The target is a core-binding (CB) domain-containing protein from Actinomycetota.

Target sequence: MRKHQRGTVEIMEAATAWEIDDFATSLTAASANTVSAYVSDISQFANWVERQSIDDPRKVTKDVVRQYIGFLTTMKMAKRSVGRKVAALRKYFAWLVRDHKIEVDPTAGVRTRFAARCKR

Starting minibinder sequence: HMSDEEVERYLKKNFAAEELALIHNAYAELHAERRAQGDSEAEVAAEARRILSPFYKPEEVALLVQWLVWLARQ

Here is the predicted structure of the unmutated complex.
């Protein structure tokens, strides 16, 4: 997002620090339904962490991602559904690293096996 | 101090529907298991508070548990 669209850039930045619209646009090979599912997954994550005063993807740590996975598994979400949500997060944060918006991918190395992770 | 209906309206306004459904389904399962073991309604509610506390602020936990207890009575 280094383009010189002053008015549009201001609106996009004011609407979301998560840049979910830019992420959605980056998914040029995906169907509309796939893009909608990814956007929904990231929006739900953002909403969940914002109640914890994390309003910017740069503030997301590995521990935050692990806590979200812990929440989903504690609430008995099906393992396939957890996997799909984590895959969406991995794609989103990898995109943020590639686009130079963040330096470290907080999903890197984060596992979805809740029993092994709970012993941490 | 909020009535059960006021709590539900607040939660539905401030939480995603999918999040509330996930919590409700988890509570229904816990409730069935613990009631079958002889736990009281108060004991099930206390366990729900313990389970939710790592993920939500105390005021949010209070509203969620009040809502869950109310739904279980329906």
């Amino acid at each position: 997002m280094r383009k010189h669209q002053r008015g549009t850039v201001e609106i996009m930045e004011a609407a979301t620090a998560w840049e979910i619209d830019d992420f959605a646009t980056s998914l040029t090979a995906a169907s509309a339904n796939t893009v909608s599912a990814y956007v929904s997954d990231i929006s739900q994550f953002a909403n969940w962490v914002e109640r914890q005063s994390i309003d910017d993807p740069r503030k997301v740590t590995k521990d935050v991602v692990r806590q979200y996975i812990g929440f989903l598994t504690t609430m008995k979400m099906a393992k396939r559904s957890v996997g799909r949500k984590v895959a969406a997060l991995r794609k989103y944060f990898a995109w943020l690293v590639r686009d130079h918006k963040i330096e470290v991918d907080p999903t890197a190395g984060v596992r979805t096996r809740f029993a092994a992770r709970c012993k941490r | 101090h909020m009535s059960d209906e006021e709590v539900e309206r607040y939660l539905k306004k401030n939480f995603a529907a999918e999040e509330l459904a996930l919590i409700h389904n988890a509570y229904a399962e816990l409730h069935a298991e613990r009631r079958a073991q002889g736990d009281s309604e108060a004991e099930v509610a206390a366990e729900a508070r313990r389970i939710l506390s790592p993920f939500y602020k105390p005021e949010e936990v209070a509203l969620l548990v009040q809502w869950l207890v109310w739904l279980a009575r329906q």

All structures and outcomes here were computed, and none has experimental confirmation.

The first variant put tyrosine in place of the binder's Leu22, a second-helix residue that packed against Phe71, Met75 and Met77 of the target. Its predicted binding outlook was strongly negative next to the template, the best design so far and at this point the starting one. No reliable complex emerged. A bulky ring with a polar hydroxyl may have fitted poorly on this greasy patch.

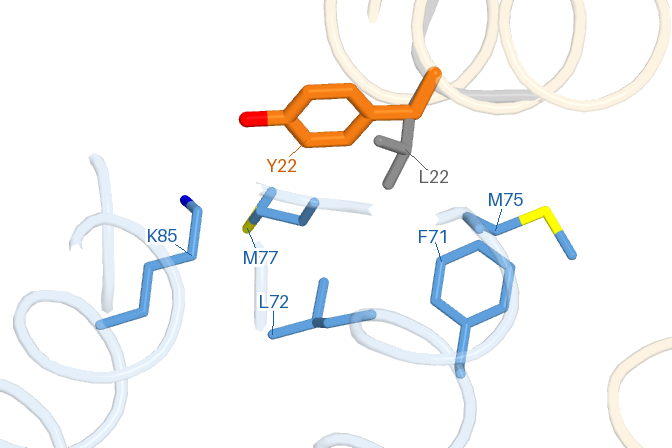
Tyrosine in place of Leu22, overlaid on the template's pose near target Phe71, Met75 and Met77, with the old side chain gray, the new one orange and target residues blue. The close-ups each come from a single predicted structure, whose polar contacts are dashed; some don't hold up in repeat predictions, and the text doesn't count them.

Next came arginine in place of the binder's Phe55, a loop residue resting on the target's Trp48, Gln67, Gly70, Phe71 and Thr74. Per the model, this probably impaired recognition severely. The binder's position became uncertain, plausibly because a flexible, charged chain could not replace a flat ring on a partly aromatic surface.

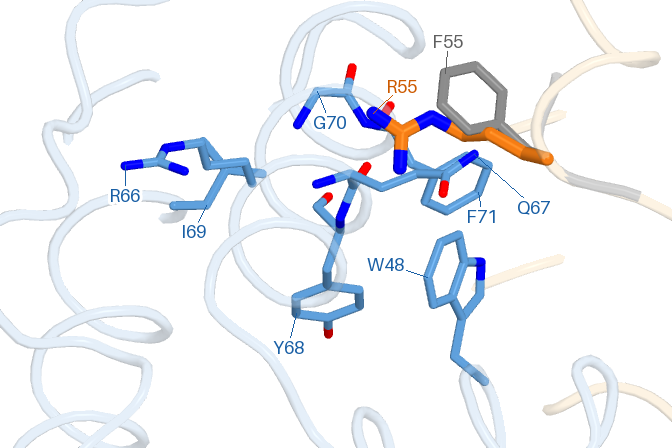
Arginine in place of Phe55, overlaid on the template's pose near target Trp48, Gln67, Gly70 and Phe71.

Leucine was tried in place of Ala26, which touched the target's Met75 from the binder's second helix. The predicted outcome was a loss of binding. Leucine kept Met75 and reached the target's Lys76, but the binder's Ile23 came away from Phe71, and its Phe55 from Trp48 and Gln67. The extra bulk seemed to wedge the surfaces apart elsewhere.

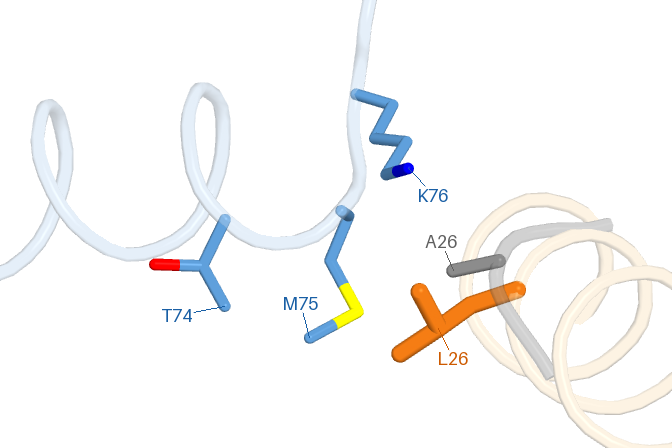
Leucine in place of Ala26, beside target Thr74, Met75 and Lys76.

Another variant combined leucine in place of the binder's Glu18 with glutamine in place of its Pro54. The second-helix glutamate had grazed the target's Gln44, while the loop proline made a backbone hydrogen bond to the target's Gln67. Modeling suggested much looser binding than the template's and gave no dependable arrangement. Losing a charge or freeing the loop could have mattered, but the two effects were not separable.

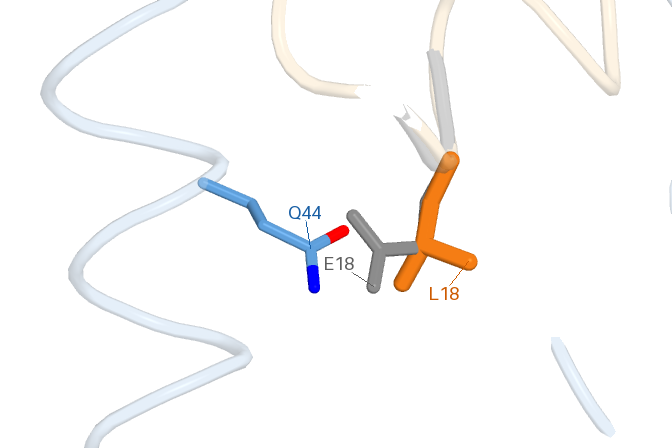
Leucine in place of Glu18, overlaid on the template's pose near target Gln44.

Phenylalanine then went in place of the binder's Leu22, the residue against the target's Phe71, Met75 and Met77. The computed call was far worse, with no settled binding mode. Since phenylalanine lacks tyrosine's hydroxyl and fared badly too, ring size or shape was the likelier problem for both.

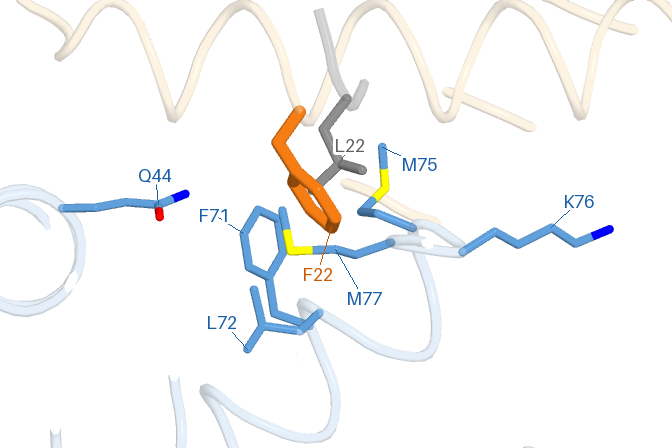
Phenylalanine in place of Leu22, with target Phe71, Leu72, Met75 and Met77.

Two binder loop residues changed together, with leucine in place of Phe15 and tryptophan in place of Phe55. The former had leaned on the target's Arg51, the latter on its Trp48, Gln67, Gly70, Phe71 and Thr74. The binder's predicted hold became much looser. Leucine still met Arg51, and tryptophan kept its predecessor's partners except Trp48, but the backbone bond from the binder's Pro54 to Gln67 disappeared. The larger ring may have shifted its loop, though weaker packing by leucine could also have contributed.

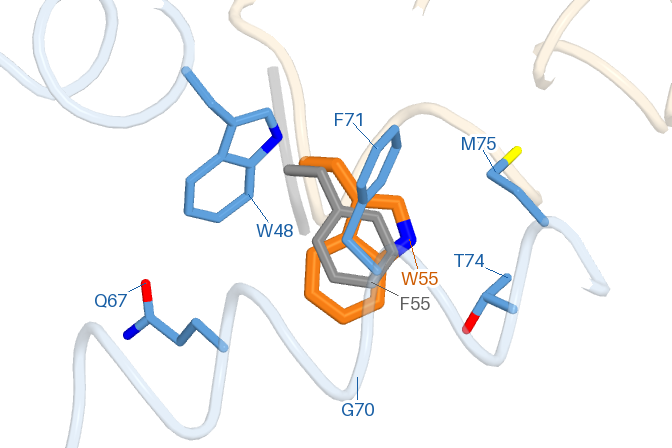
Tryptophan in place of Phe55, with target Trp48, Gln67, Gly70, Phe71 and Thr74.

Serine in place of Pro54 was paired with aspartate in place of Lys57, both in one binder loop. The proline's backbone had hydrogen-bonded to the target's Gln67, and the lysine to the backbone of the target's Arg51. The modeled binding outlook was strongly negative, and the complex could not be placed with confidence. Aspartate reversed the charge and probably lacked lysine's reach, although serine's share of the effect was unknown.

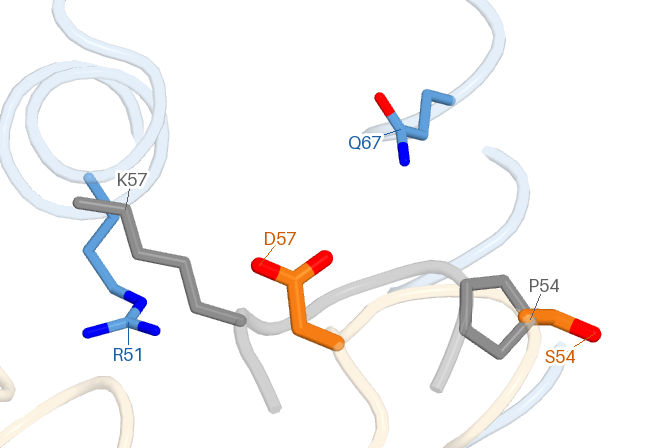
Serine in place of Pro54 and aspartate in place of Lys57, with target Arg51 and Gln67.

The next substitution was phenylalanine in place of Ala16, a binder loop residue that only brushed the target's Asn47. Per the model, it probably enhanced recognition greatly, and this variant became the template. The ring lay against Ser43, Gln44 and Asn47 on a target helix. It apparently covered surface that alanine was too small to reach, and even polar side chains like these offer carbon atoms and flat amide faces for a ring to rest on.

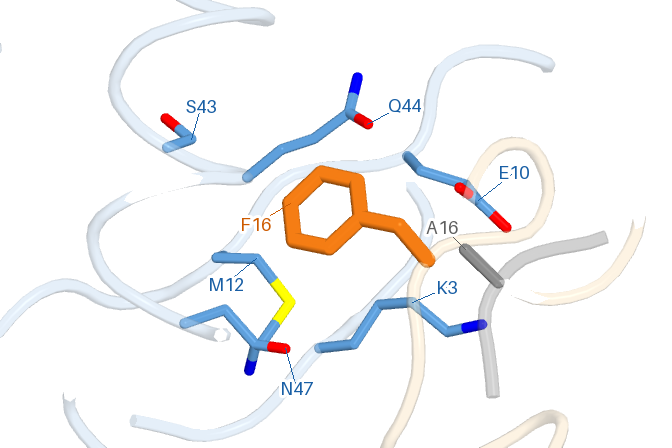
Phenylalanine in place of Ala16, with target Ser43, Gln44 and Asn47.

Serine in place of the binder's Tyr56 came with proline in place of its Glu59. The loop tyrosine had packed on the target's Phe71, while the glutamate, in the fourth helix, had no lasting target contact. The computed outcome was a gain in binding, and both substitutions joined Phe16 in the template.

Serine just skimmed the target's Gln52 and proline made no steady contact, but other contacts rearranged. The binder's Lys57 left the backbone of the target's Arg51 to pack on Gln52 and hydrogen-bond to Ser53. The binder's Asn14 switched its backbone hydrogen bond from Arg51 to Asn47, and its Leu22 lost touch with Phe71. A smaller loop residue and a proline near the start of a helix may have let the binder reseat, but neither could be credited alone.

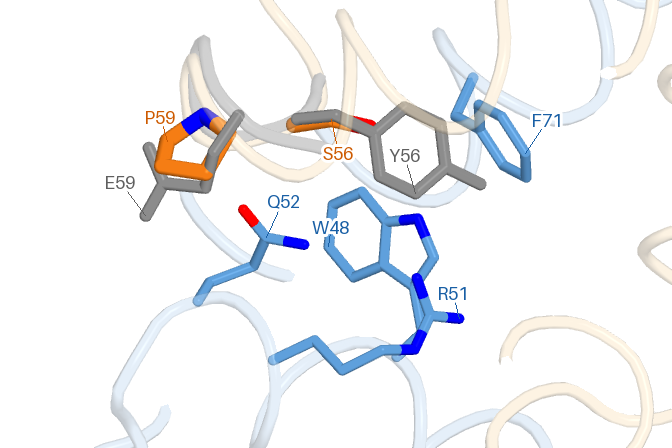
Serine in place of Tyr56 and proline in place of Glu59, with target Trp48, Arg51, Gln52 and Phe71.

On the binder's second helix, glutamine went in place of Glu19 and tyrosine in place of Ile23. The glutamate had formed a salt bridge with the target's Arg51 and touched its Phe71, and the isoleucine had packed on Phe71 and Met75. The model suggested that the pair loosened binding sharply versus the template, leaving no trustworthy pose. Removing the charge pairing, crowding the hydrophobic patch, or both could account for this.

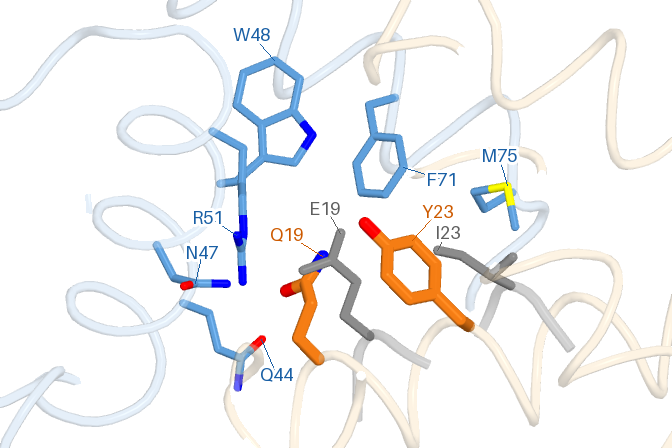
Glutamine in place of Glu19 and tyrosine in place of Ile23, with target Arg51, Phe71 and Met75.

Glutamine was then put in place of both Asn14 and Phe15 of the binder. The first-helix asparagine had a backbone hydrogen bond to the target's Asn47, and the phenylalanine lay on the target's Arg51. The predicted call was far worse, and the docking was uncertain. Aromatic rings pack well against arginine, so losing one was a plausible cause, though the change at Asn14 could not be excluded.

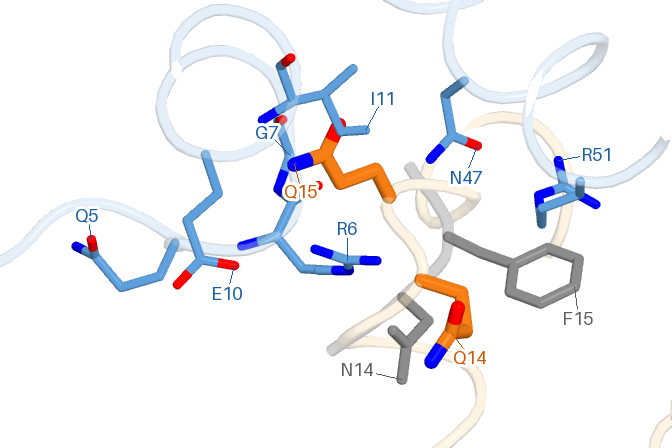
Glutamine in place of Asn14 and Phe15, overlaid on the template's pose near target Asn47 and Arg51.

A further variant had glutamate in place of the binder's Leu22 and aspartate in place of its Ile23. Leucine had contacted the target's Met75 and Met77, and isoleucine its Phe71 and Met75. The expected hold on the target was much looser, with no clear bound arrangement. Two carboxylates would probably have paid heavily to shed water against this nonpolar patch.

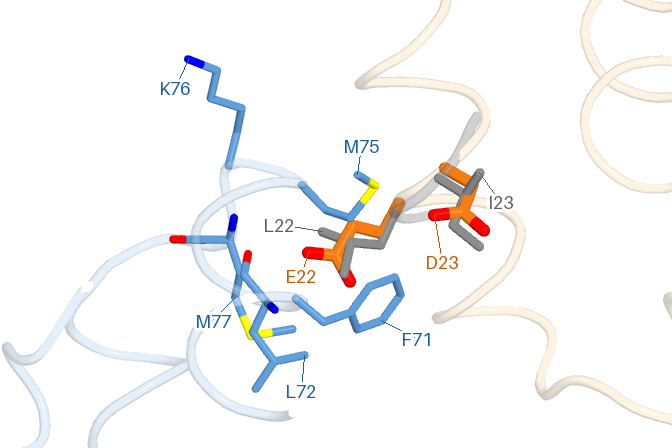
Glutamate in place of Leu22 and aspartate in place of Ile23, overlaid on the template's pose near target Phe71, Met75 and Met77.

Lysine was tested in place of the binder's Pro54, whose backbone bonded to the target's Gln67. The predicted binding outlook was about neutral, and the template stayed as it was. The hydrogen bond survived, although the binder's Phe55 lost contact with the target's Trp48. A bond made through the main chain evidently did not require proline, hinting that the earlier pairs involving this position may have suffered from their other substitutions.

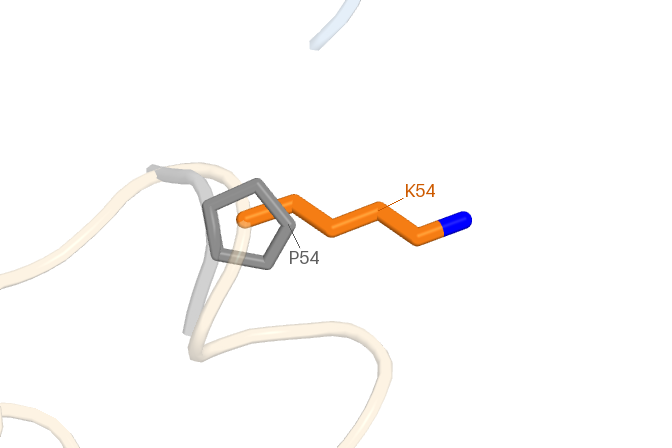
Lysine in place of Pro54, with no target residue near enough to be drawn.

Aspartate in place of the binder's Lys57 was next tried alone, the lysine now packing on the target's Gln52 and bonding to its Ser53. Per the model, recognition was probably severely impaired, and no convincing complex formed. This substitution was thus damaging by itself, at least on this template. A short, negative side chain presumably could not reproduce the contacts of a long, positive one.

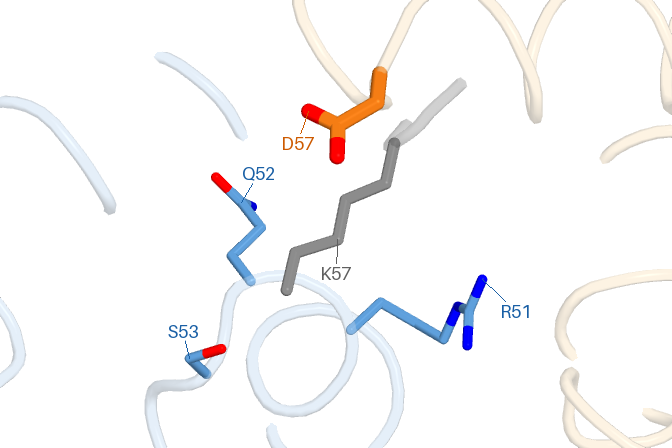
Aspartate in place of Lys57, with target Arg51, Gln52 and Ser53.

Glutamine went in place of the binder's Ile23, which sat against the target's Phe71 and Met75. The predicted outcome was a large loss of binding. Glutamine touched the same residues, so the contacts alone did not explain the drop. Its polar amide was probably a poor substitute for branched hydrocarbon on that surface.

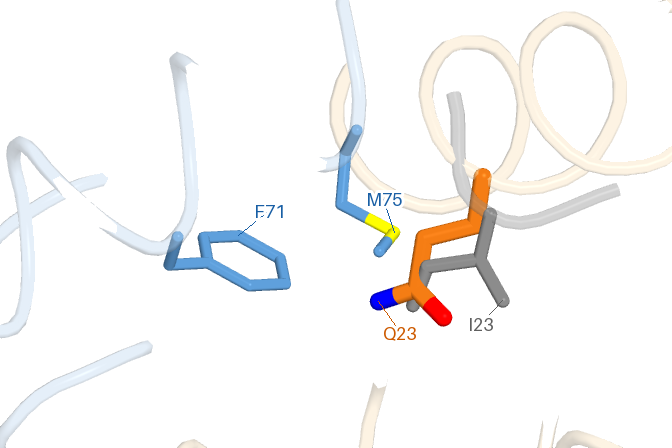
Glutamine in place of Ile23, with target Phe71 and Met75.

Arginine in place of the binder's Phe15 was combined with histidine in place of its Glu18. The phenylalanine had packed on the target's Arg51. In this template, the glutamate packed on and hydrogen-bonded to the target's Gln44 and formed a salt bridge with its Lys85. Modeling suggested far looser binding, without a well-defined pose. Arginine may have repelled Arg51, and histidine would have given up the salt bridge, but their contributions were not isolated.

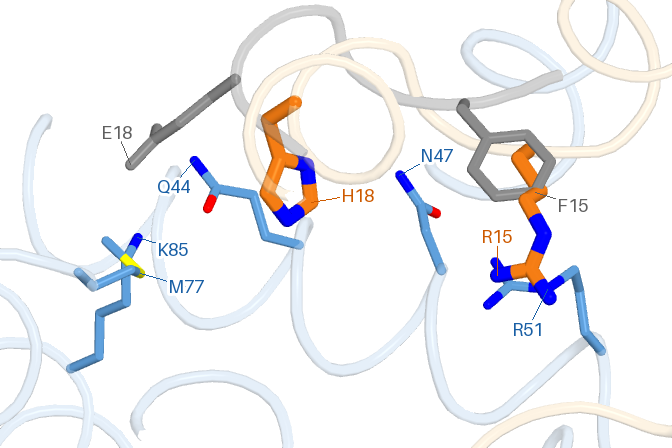
Arginine in place of Phe15 and histidine in place of Glu18, with target Gln44, Arg51 and Lys85.

The best design overall carried phenylalanine in place of Ala16, serine in place of Tyr56 and proline in place of Glu59. It was predicted to bind far better than the starting design, with a confidently modeled interface.

Final sequence: HMSDEEVERYLKKNFFAEELALIHNAYAELHAERRAQGDSEAEVAAEARRILSPFSKPPEVALLVQWLVWLARQ

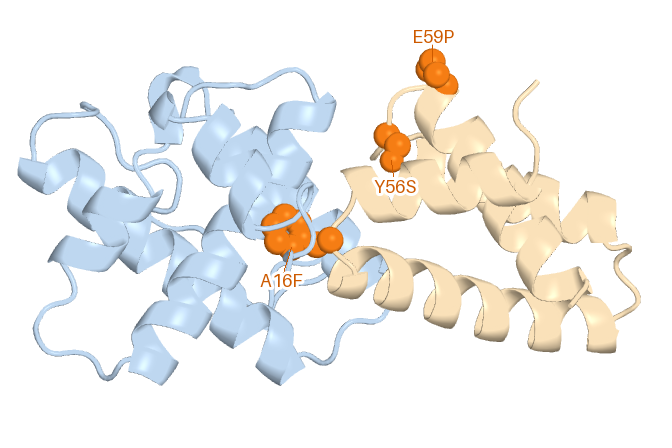
The final complex, with the target pale blue, the binder pale orange and the side chains that differ from the start as orange spheres.

The predictions favored covering the target's Phe71, Met75 and Met77 with moderately sized aliphatic side chains at binder positions 22 and 23, plus a small alanine at 26. Phenylalanine suited position 55, against the target's Trp48, Gly70 and Phe71, and gave the largest gain at position 16, finally resting on the target's Ile11, Ser43, Gln44 and Asn47. The binder's Phe15, Glu18 and Glu19 seemed worth keeping, though they were changed only in pairs. Phe15 and Glu19 met the target's Arg51, as did the binder's Glu60, while Glu18 paired with the target's Lys85. Lysine suited position 57, beside the target's Gln52 and Ser53, Ser56 and Pro59 were favored together, and position 54 tolerated lysine. The predictions argued against rings at 22, polar or charged groups at 23, added bulk at 26, arginine at 55 and aspartate at 57.